# Side-chain changes in a minibinder for an AraC effector-binding domain

The target is an AraC effector-binding domain-containing protein from Actinomycetes.

Target sequence: MGEPQVVERAAQPYAAIGRSVTMAQLGEVLPPLNARVADWLDEHGGRISGPPFWRYRVIDMERELRVDVGFPTETVLDGDDEVSTGELPAGRYVDVVHHGHPDTLVGATADLLAWAEAQGLVFDRHDGPDGDVWESRLEFYLTDPDDEPDLGAWDTELAFKLA

Starting binder sequence: GYLEALKKMGENFKRDYPEAFEDEEFRKEFDDFYDKVEEEIKKELEKAKKSGSSSKSRRWTIRYLFISLAVFLTIKLLQ

Co-folded model of the target and the binder:
């Protein structure tokens, strides 16, 4: 439940499944994918090095979102047709860890965006032909539901890269 | 349980963003999305009953179903 900060992040190896989805498809398509990436890593000898994430590459409410769903890894692995690999970009990020029920994430995101604007900070994003393109807009889901069944005690880290 | 938590989440959104829910098109989109999330949670709960215990993959999926509803609202309201 911290206040937003500007932090420096190192390049972070990852494995993910990318999907282009409409708003209506978010709940059907994305939720099972983190487990699929974890299975893929286990099958390919990859080692998870941090919490699962969703990464918003492109946002367009009227057309499609492009979302990568995956895990940080210890090293950059070779990907395949199903799972892509690479590094989450190094650089400065506006970062906050939100402690609270997912129904309060809207407010946490709004607060992060407002805080960055008040600081005069510029996100690494632009308006592209396919929508709002973000270099690195990350949500990390820090709480394992096996360890904490109370949704009100879940932690979500928002990390949005600056230009 | 999870279905009661989902119902509460929907109620909390309507309480917290009442102006958004006055828009008929928004309400329809939200209700359609909510119903899909509910259906997916029910499917995961049925799988758990058949296997005798919930797999880690299933519990992660249920977490992300709650997350997907929050993300739907975040994008609709802030983008």
């Amino acid at each position: 439940m911290g206040e937003p900060q500007v932090v420096e992040r190192a390049a972070q190896p990852y494995a993910a499944i990318g999907r282009s989805v409409t708003m209506a498809q978010l709940g059907e398509v994305l939720p099972p994918l983190n487990a699929r990436v974890a299975d893929w890593l286990d099958e390919h000898g990859g080692r998870i090095s941090g919490p699962p994430f969703w990464r918003y590459r492109v946002i367009d409410m009227e057309r499609e979102l492009r979302v990568d769903v995956g895990f940080p890894t210890e090293t950059v692995l070779d990907g395949d047709d199903e799972v892509s690999t690479g590094e989450l970009p190094a650089g400065r990020y506006v970062d906050v860890v939100h402690h609270g029920h997912p129904d309060t994430l809207v407010g946490a995101t709004a607060d992060l965006l407002a805080w960055a604007e008040a600081q005069g900070l510029v996100f690494d994003r632009h308006d592209g032909p396919d929508g709002d393109v973000w270099e690195s807009r990350l949500e990390f889901y820090l709480t394992d539901p096996d360890d904490e069944p109370d949704l009100g005690a879940w932690d979500t880290e928002l990390a949005f890269k600056l230009a | 349980g999870y279905l009661e938590a989902l119902k509460k989440m929907g109620e909390n959104f309507k309480r917290d963003y009442p102006e958004a829910f006055e828009d008929e098109e928004f309400r329809k989109e939200f209700d359609d999305f909510y119903d899909k999330v509910e259906e997916e949670i029910k499917k995961e709960l049925e799988k758990a009953k058949k296997s005798g215990s919930s797999s880690k993959s299933r519990r992660w999926t249920i977490r992300y179903l709650f997350i997907s509803l929050a993300v739907f609202l975040t994008i609709k309201l802030l983008q």

All structures and binding outcomes here come from computed models of the interface, not from measurement.

## 1. Phe13Tyr + Arg63Trp

If Phe13Tyr + Arg63Trp is made, the binder is predicted to bind about equally well. In binder helix 1, Tyr13 packs on target Asp103 as phenylalanine does. In helix 4, Trp63 gives up arginine's hydrogen bond to the backbone of target Thr143, keeps contact with Pro145 and Trp154, and reaches Pro149 and Leu151. The added packing may offset the lost bond. The starting design remains the best so far.

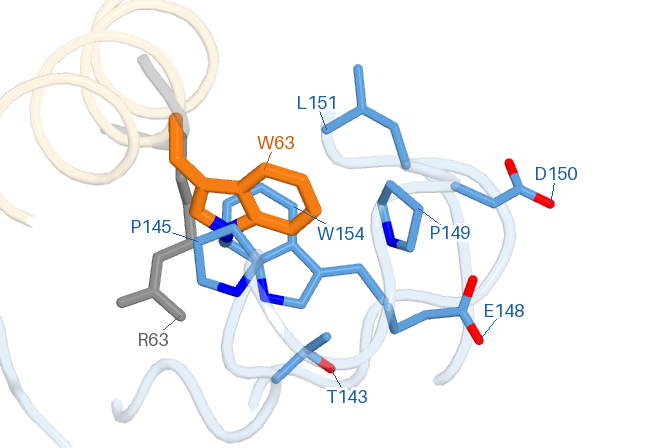
Arg63Trp near target Thr143, Pro145, Leu151 and Trp154, with the old side chain gray, the new one orange and target residues blue. Here and below, any dashes link polar atoms that lie close in one sampled model; some don't hold up in repeat predictions, and the text doesn't count them.

## 2. Lys36Thr + Ala70Arg

Predicted binding strength for the Lys36Thr + Ala70Arg variant is lower than for the starting design. Thr36, in helix 3, still touches target Glu28 but lacks lysine's complementary charge. Arg70, in helix 4, keeps alanine's contacts with target Pro102 and Leu105, adds Val106 and forms a salt bridge with Glu139. That bridge may not repay the cost of placing a large, charged group among nonpolar residues. Neither change is kept.

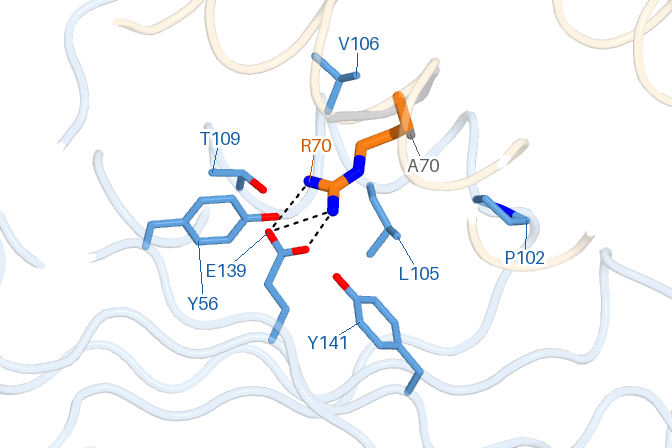
Ala70Arg beside target Pro102, Leu105, Val106 and Glu139.

## 3. Thr61Asn + Gln79Met

On this prediction, Thr61Asn + Gln79Met would make binding much weaker. Thr61, in helix 4, packs on target Pro31, whereas asparagine only grazes Pro31 and Pro32. At the binder's C-terminus, methionine touches target Ile59 as glutamine does. Threonine's methyl group plausibly suits the proline ring better than an amide, although either change could be responsible. Both are dropped.

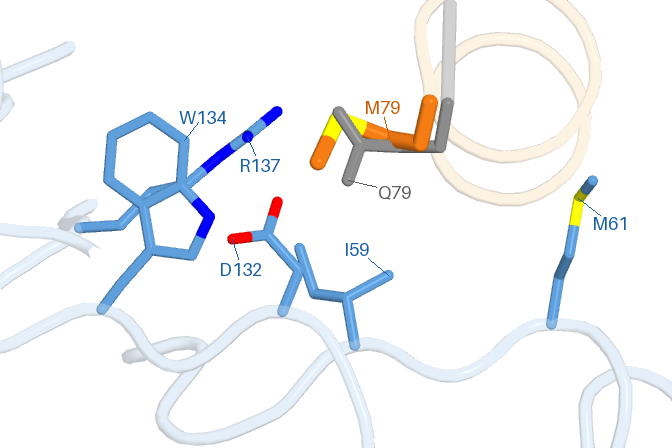
Gln79Met near target Ile59, Met61 and Asp132.

## 4. Phe33Met + Leu78Met

Probably, Phe33Met + Leu78Met leaves the binder binding less tightly, going by the model. In helix 3, Phe33 covers target Ala24, Leu26 and Gly27, but methionine retains only Ala24. Met78, at the end of helix 4, preserves leucine's contacts with target Val106, Thr109 and Ala110. Losing the broad aromatic face is one likely cost, and the variant is set aside.

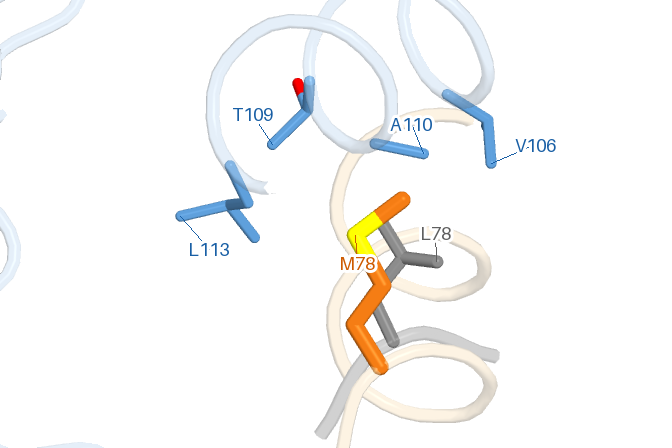
Leu78Met against target Val106, Thr109 and Ala110.

## 5. Phe13Asn + Phe72Leu

With Phe13Asn + Phe72Leu, the binder is expected to bind far worse. The small, polar Asn13 scarcely reaches target Asp103, on which phenylalanine packs. Leu72, in helix 4, still meets target Met23, but the binder's Lys76 shifts from there to target Met61. Aromatic bulk may matter at either changed position, and both phenylalanines stay.

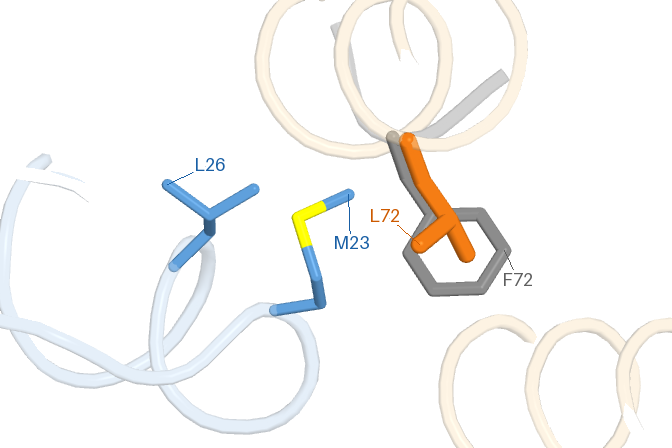
Phe72Leu beside target Met23 and Leu26.

## 6. Asn12Lys + Val71Leu

Computed binding strength for Asn12Lys + Val71Leu falls below that of the starting design. In helix 1, lysine replaces asparagine's hydrogen bond to target Asp103 with simple packing and forms no salt bridge. In helix 4, Leu71 adds target Leu26 to valine's partners, Trp54 and Tyr56. The binder's Tyr17 and Leu78 both leave target Val106, so the larger side chain may displace the binder. Neither change is adopted.

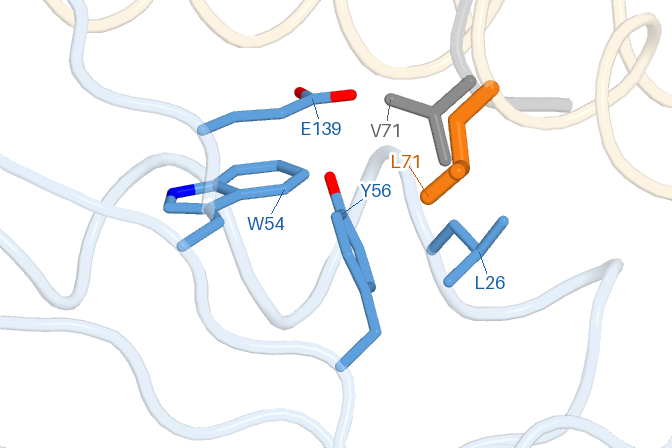
Val71Leu among target Leu26, Trp54 and Tyr56.

## 7. Met9Tyr + Thr74Tyr

The prediction is that Met9Tyr + Thr74Tyr would weaken binding greatly. Originally, Met9 in helix 1 lies against target His101, Pro102 and Asp103, and Thr74 in helix 4 against target Thr109. The variant cannot be placed reliably on the target, so its contacts are unknown. A rigid ring may be too bulky at either site. The starting design stands.

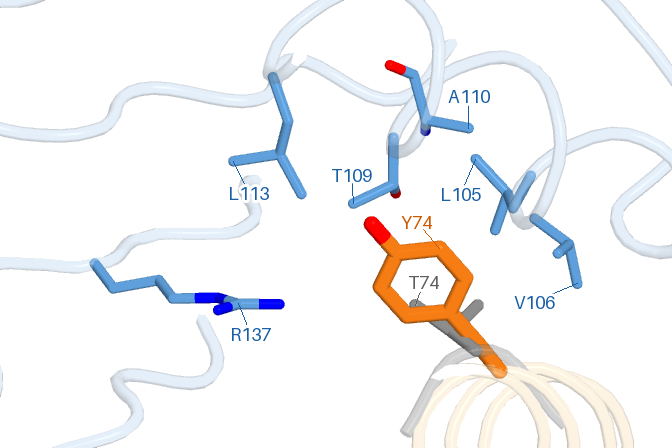
Thr74Tyr laid onto the earlier design's pose, near target Leu105, Val106, Thr109 and Arg137.

## 8. Glu40Arg + Arg59Lys + Leu78Asn

Glu40Arg + Arg59Lys + Leu78Asn probably leaves the modelled binder holding the target far less tightly. In helix 3, Glu40 only brushes target Gly27, while arginine hydrogen-bonds to the backbone of Glu28. Lys59, in helix 4, preserves the salt bridge with target Asp146. Asn78 hydrogen-bonds to the backbone of target Val106 and still touches Ala110, but gives up packing on Val106 and Thr109. The new bonds seem a poor exchange for leucine's nonpolar surface, and the changes are discarded.

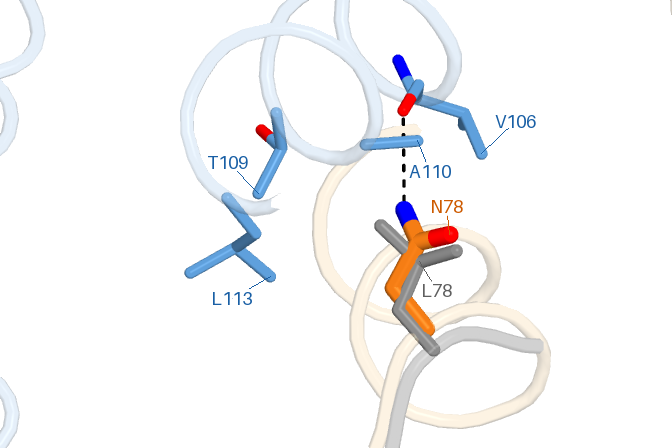
Leu78Asn near target Val106, Thr109 and Ala110.

## 9. Ile67Arg + Leu78Gly

If Ile67Arg + Leu78Gly is introduced, predicted binding becomes much worse. Ile67, midway along helix 4, sits among target Trp54, Pro102 and Tyr141. Arginine keeps Tyr141, touches Leu105 and pairs with target Glu139, but leaves Trp54 and Pro102. Gly78 makes no lasting contact, and glycine also tends to destabilize helices. As in variant 2, a bridge to Glu139 accompanies a predicted loss, here plausibly from sacrificed hydrophobic packing. Neither change survives.

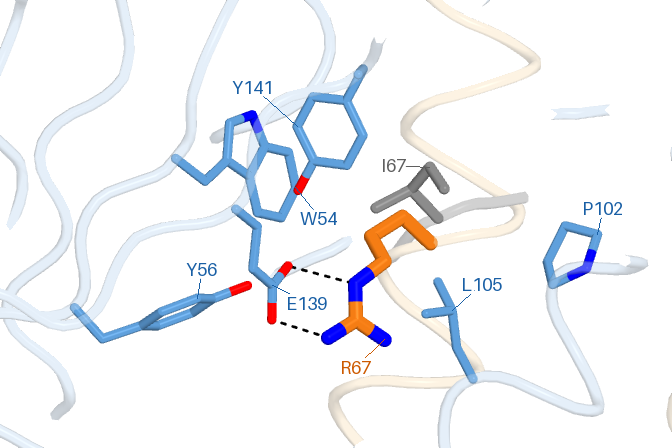
Ile67Arg among target Trp54, Pro102, Glu139 and Tyr141.

## 10. Ser57Lys + Tyr64Leu + Phe66Ile

Binding strength for Ser57Lys + Tyr64Leu + Phe66Ile is predicted to be higher than for the starting design. All lie in helix 4. Where serine hardly reaches target Ala35, Lys57 packs on it and forms salt bridges with Asp39 and Asp42. Leu64 keeps tyrosine's contacts with target Pro31, Asn34, Trp54 and Tyr141, losing Pro52. Ile66 only skims target Leu151, on which phenylalanine packs. Charge pairing on the acidic target helix is the most evident gain, though it is not tested alone. This variant becomes the best design so far.

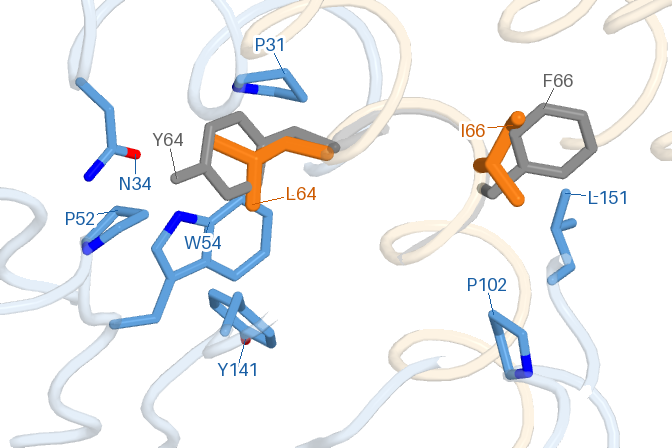
Tyr64Leu and Phe66Ile with target Pro31, Asn34, Trp54, Tyr141 and Leu151.

## 11. Arg59Leu + Gln79Tyr

On this prediction, Arg59Leu + Gln79Tyr would make little difference to binding. Leu59 keeps arginine's packing on target Pro145 but cannot form its salt bridge with Asp146. In the best design so far, Gln79 touches target Ile59 and Met61 and hydrogen-bonds to Asp132. Tyrosine does the same and adds a bond to target Trp134. The effects may cancel, or both may be minor. Variant 10 is retained.

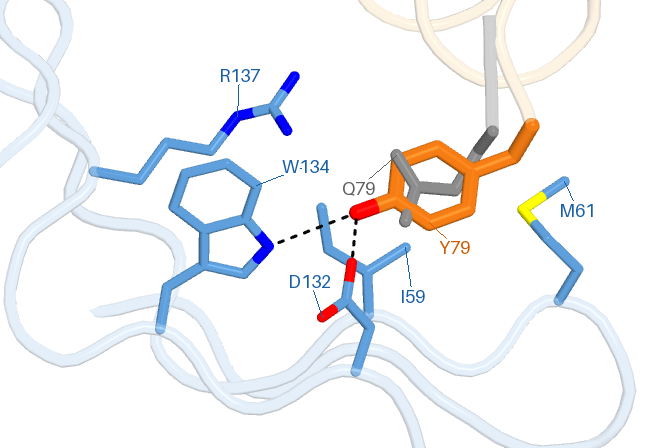
Gln79Tyr near target Ile59, Met61, Asp132 and Trp134.

## 12. Lys36Tyr + Leu78Met

Most likely, Lys36Tyr + Leu78Met leaves the binder binding far less tightly in the model. Tyr36 packs on target Gly27 and Glu28 but forfeits the salt bridge that lysine makes with Glu28 in variant 10. Met78 keeps target Ala110 and trades Thr109 for Val106. The binder's Lys57 also loses its bridge to target Asp42, so poorer charge pairing may contribute. The changes are not carried forward.

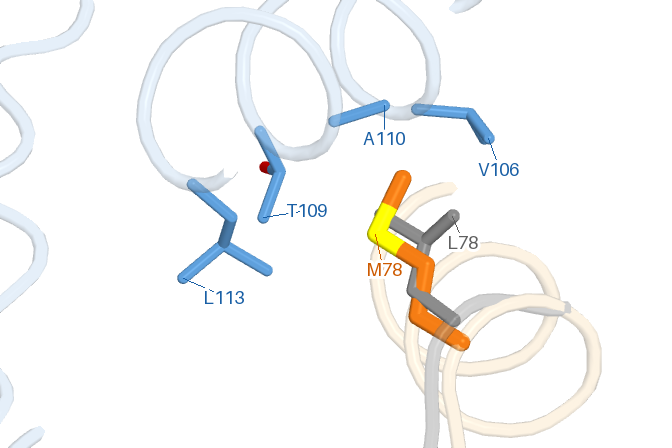
Leu78Met beside target Val106, Thr109 and Ala110.

## 13. Arg63Ala + Phe72Trp

If Arg63Ala + Phe72Trp is made, the binder is expected to bind better. Ala63 loses the hydrogen bond to target Thr143 yet still packs on Pro145 and Trp154. The binder's Trp60 now touches target Tyr141 and Thr143, perhaps using the vacated space. Trp72 extends phenylalanine's contact with target Met23 to Leu26, a nonpolar patch suited to a larger ring. Either change could supply the gain, and both enter the best design so far.

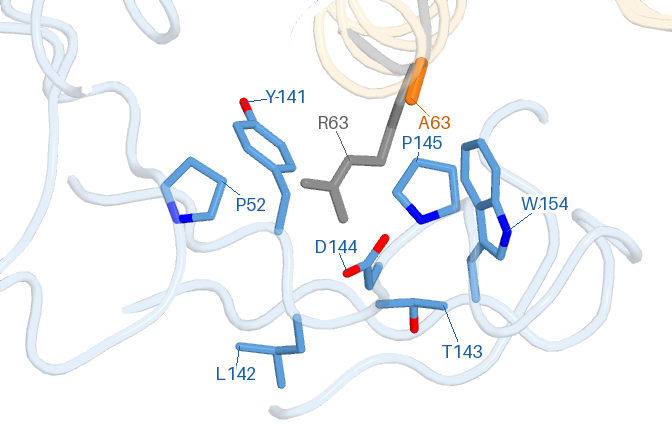
Arg63Ala near target Thr143, Pro145 and Trp154.

## 14. Phe33Lys + Glu40Phe + Leu78Met

Modelled binding strength for Phe33Lys + Glu40Phe + Leu78Met is far lower than for the best design so far. Lys33 makes only glancing contact with target Ala24, Leu26 and Gly27, which phenylalanine covers. Phe40 packs on target Gly27 and Glu28 and removes a negative charge close to Glu28. Met78 loses leucine's firm contact with target Thr109 and Ala110. Lost packing seems to outweigh any relief of repulsion, and variant 13 stays.

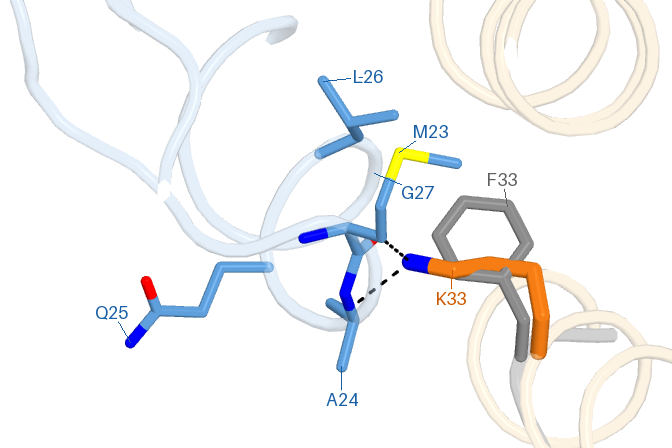
Phe33Lys beside target Met23, Ala24, Leu26 and Gly27.

## 15. Leu65Ser + Ser68Asn + Ile75Gln

By this prediction, Leu65Ser + Ser68Asn + Ile75Gln would make binding much weaker. Along helix 4, Ser65 keeps target Pro31 but loses leucine's contact with Gly27. Asn68 hydrogen-bonds to target Trp54, which serine barely reaches. Gln75 meets target Met23 and Met61 as isoleucine does, but brings a polar amide to them. Stripping hydrophobic surface from this face probably costs more than the bond returns. The changes are dropped.

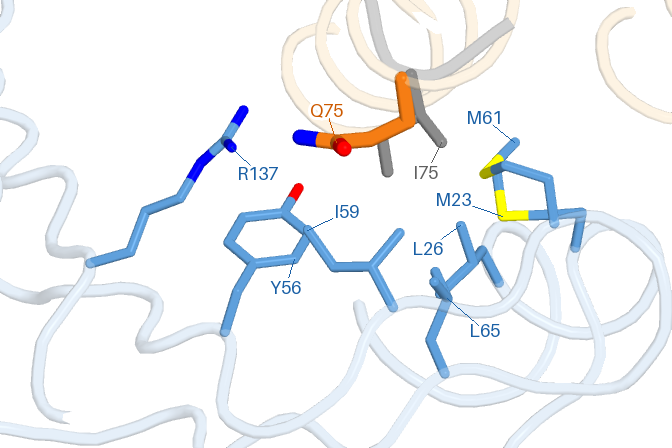
Ile75Gln among target Met23, Ile59 and Met61.

## 16. Tyr2Phe + Lys56Arg

Tyr2Phe + Lys56Arg probably leaves predicted binding about as tight as before. In helix 1, Tyr2 only grazes target Pro145, and phenylalanine has no stable partner. In helix 4, Arg56 reproduces lysine's salt bridge with target Asp144, suggesting that either positive side chain serves. Variant 13 remains in place.

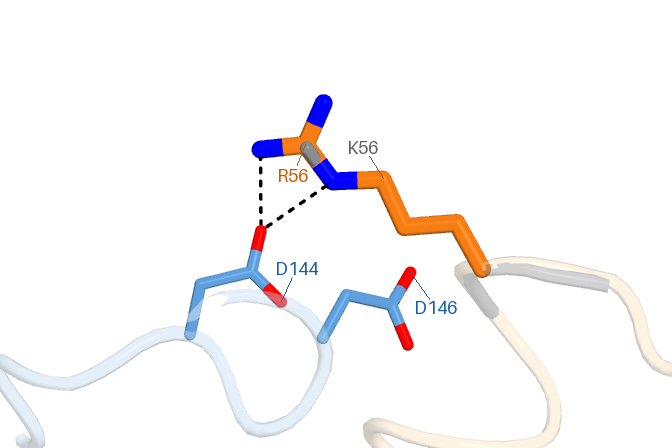
Lys56Arg near target Asp144 and Asp146.

## 17. Leu64Ile + Ile75Thr + Lys76Arg

With Leu64Ile + Ile75Thr + Lys76Arg, the binder is predicted to bind worse. Ile64 adds target Pro52 and Trp54 to leucine's contacts. Thr75 keeps target Met23 and Met61, and Arg76 adds Met61 to lysine's contact with Met23. These contacts do not explain the decline, although the binder's Trp72 leaves target Leu26 and threonine offers less nonpolar surface than isoleucine. The variant is not kept.

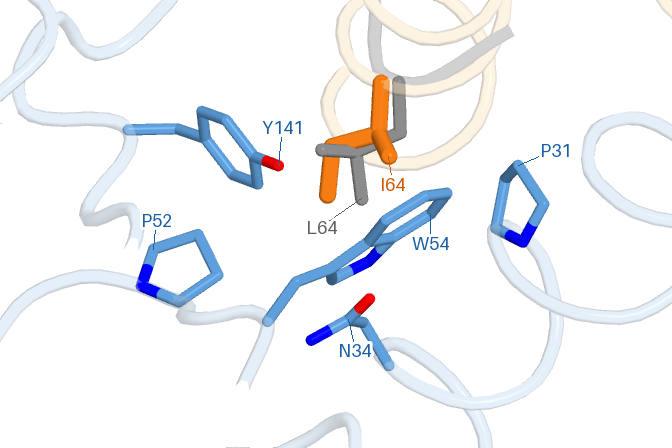
Leu64Ile among target Pro31, Asn34, Pro52, Trp54 and Tyr141.

## The resulting design

The best design overall is variant 13, carrying Ser57Lys + Arg63Ala + Tyr64Leu + Phe66Ile + Phe72Trp. It has a confidently modelled interface and is predicted to bind more strongly than the starting design.

Final binder sequence: GYLEALKKMGENFKRDYPEAFEDEEFRKEFDDFYDKVEEEIKKELEKAKKSGSSSKKRRWTIALLIISLAVWLTIKLLQ

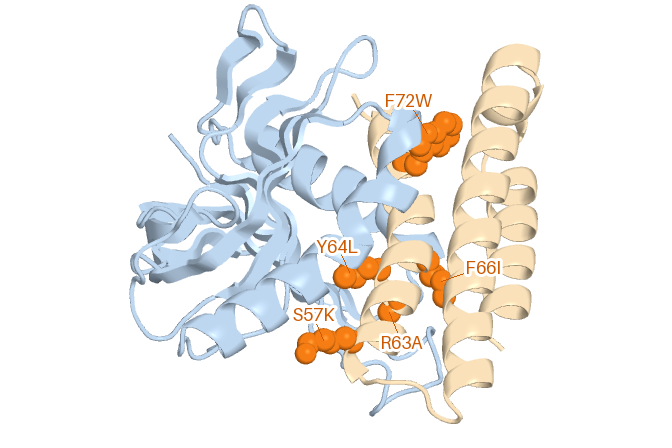
The final complex, with the target pale blue, the binder pale orange and side chains that differ from the start as orange spheres.

## What the target asks of a binder

Because the changes come in groups, preferences at single positions are inferences. The predictions favor a largely hydrophobic face on binder helix 4. Trp60, Leu64, Ile67 and Val71 cover the target surface around Trp54, Tyr56 and Tyr141, while Thr61 and Leu65 meet target Pro31. Trp72 and Ile75 cover target Met23, and Leu78 rests on target Thr109 and Ala110. Compact side chains appear to suit binder positions 70 and 74, and alanine suffices at 63.

At the edges, the predictions favor positive charge at binder positions 56 and 57, facing target Asp144, Asp39 and Asp42. They also favor keeping the binder's Phe33 over target Ala24, Leu26 and Gly27, and Lys36 near target Glu28. Helix 1 supports the interface with Met9, Asn12 and an aromatic residue at 13, all against target Asp103.

The models argue against putting arginine into the nonpolar center to reach target Glu139, exchanging hydrophobic packing for hydrogen bonds, and placing tyrosines at both 9 and 74. Every variant that replaces the binder's Phe33 or Leu78, even with methionine, is predicted to bind more weakly.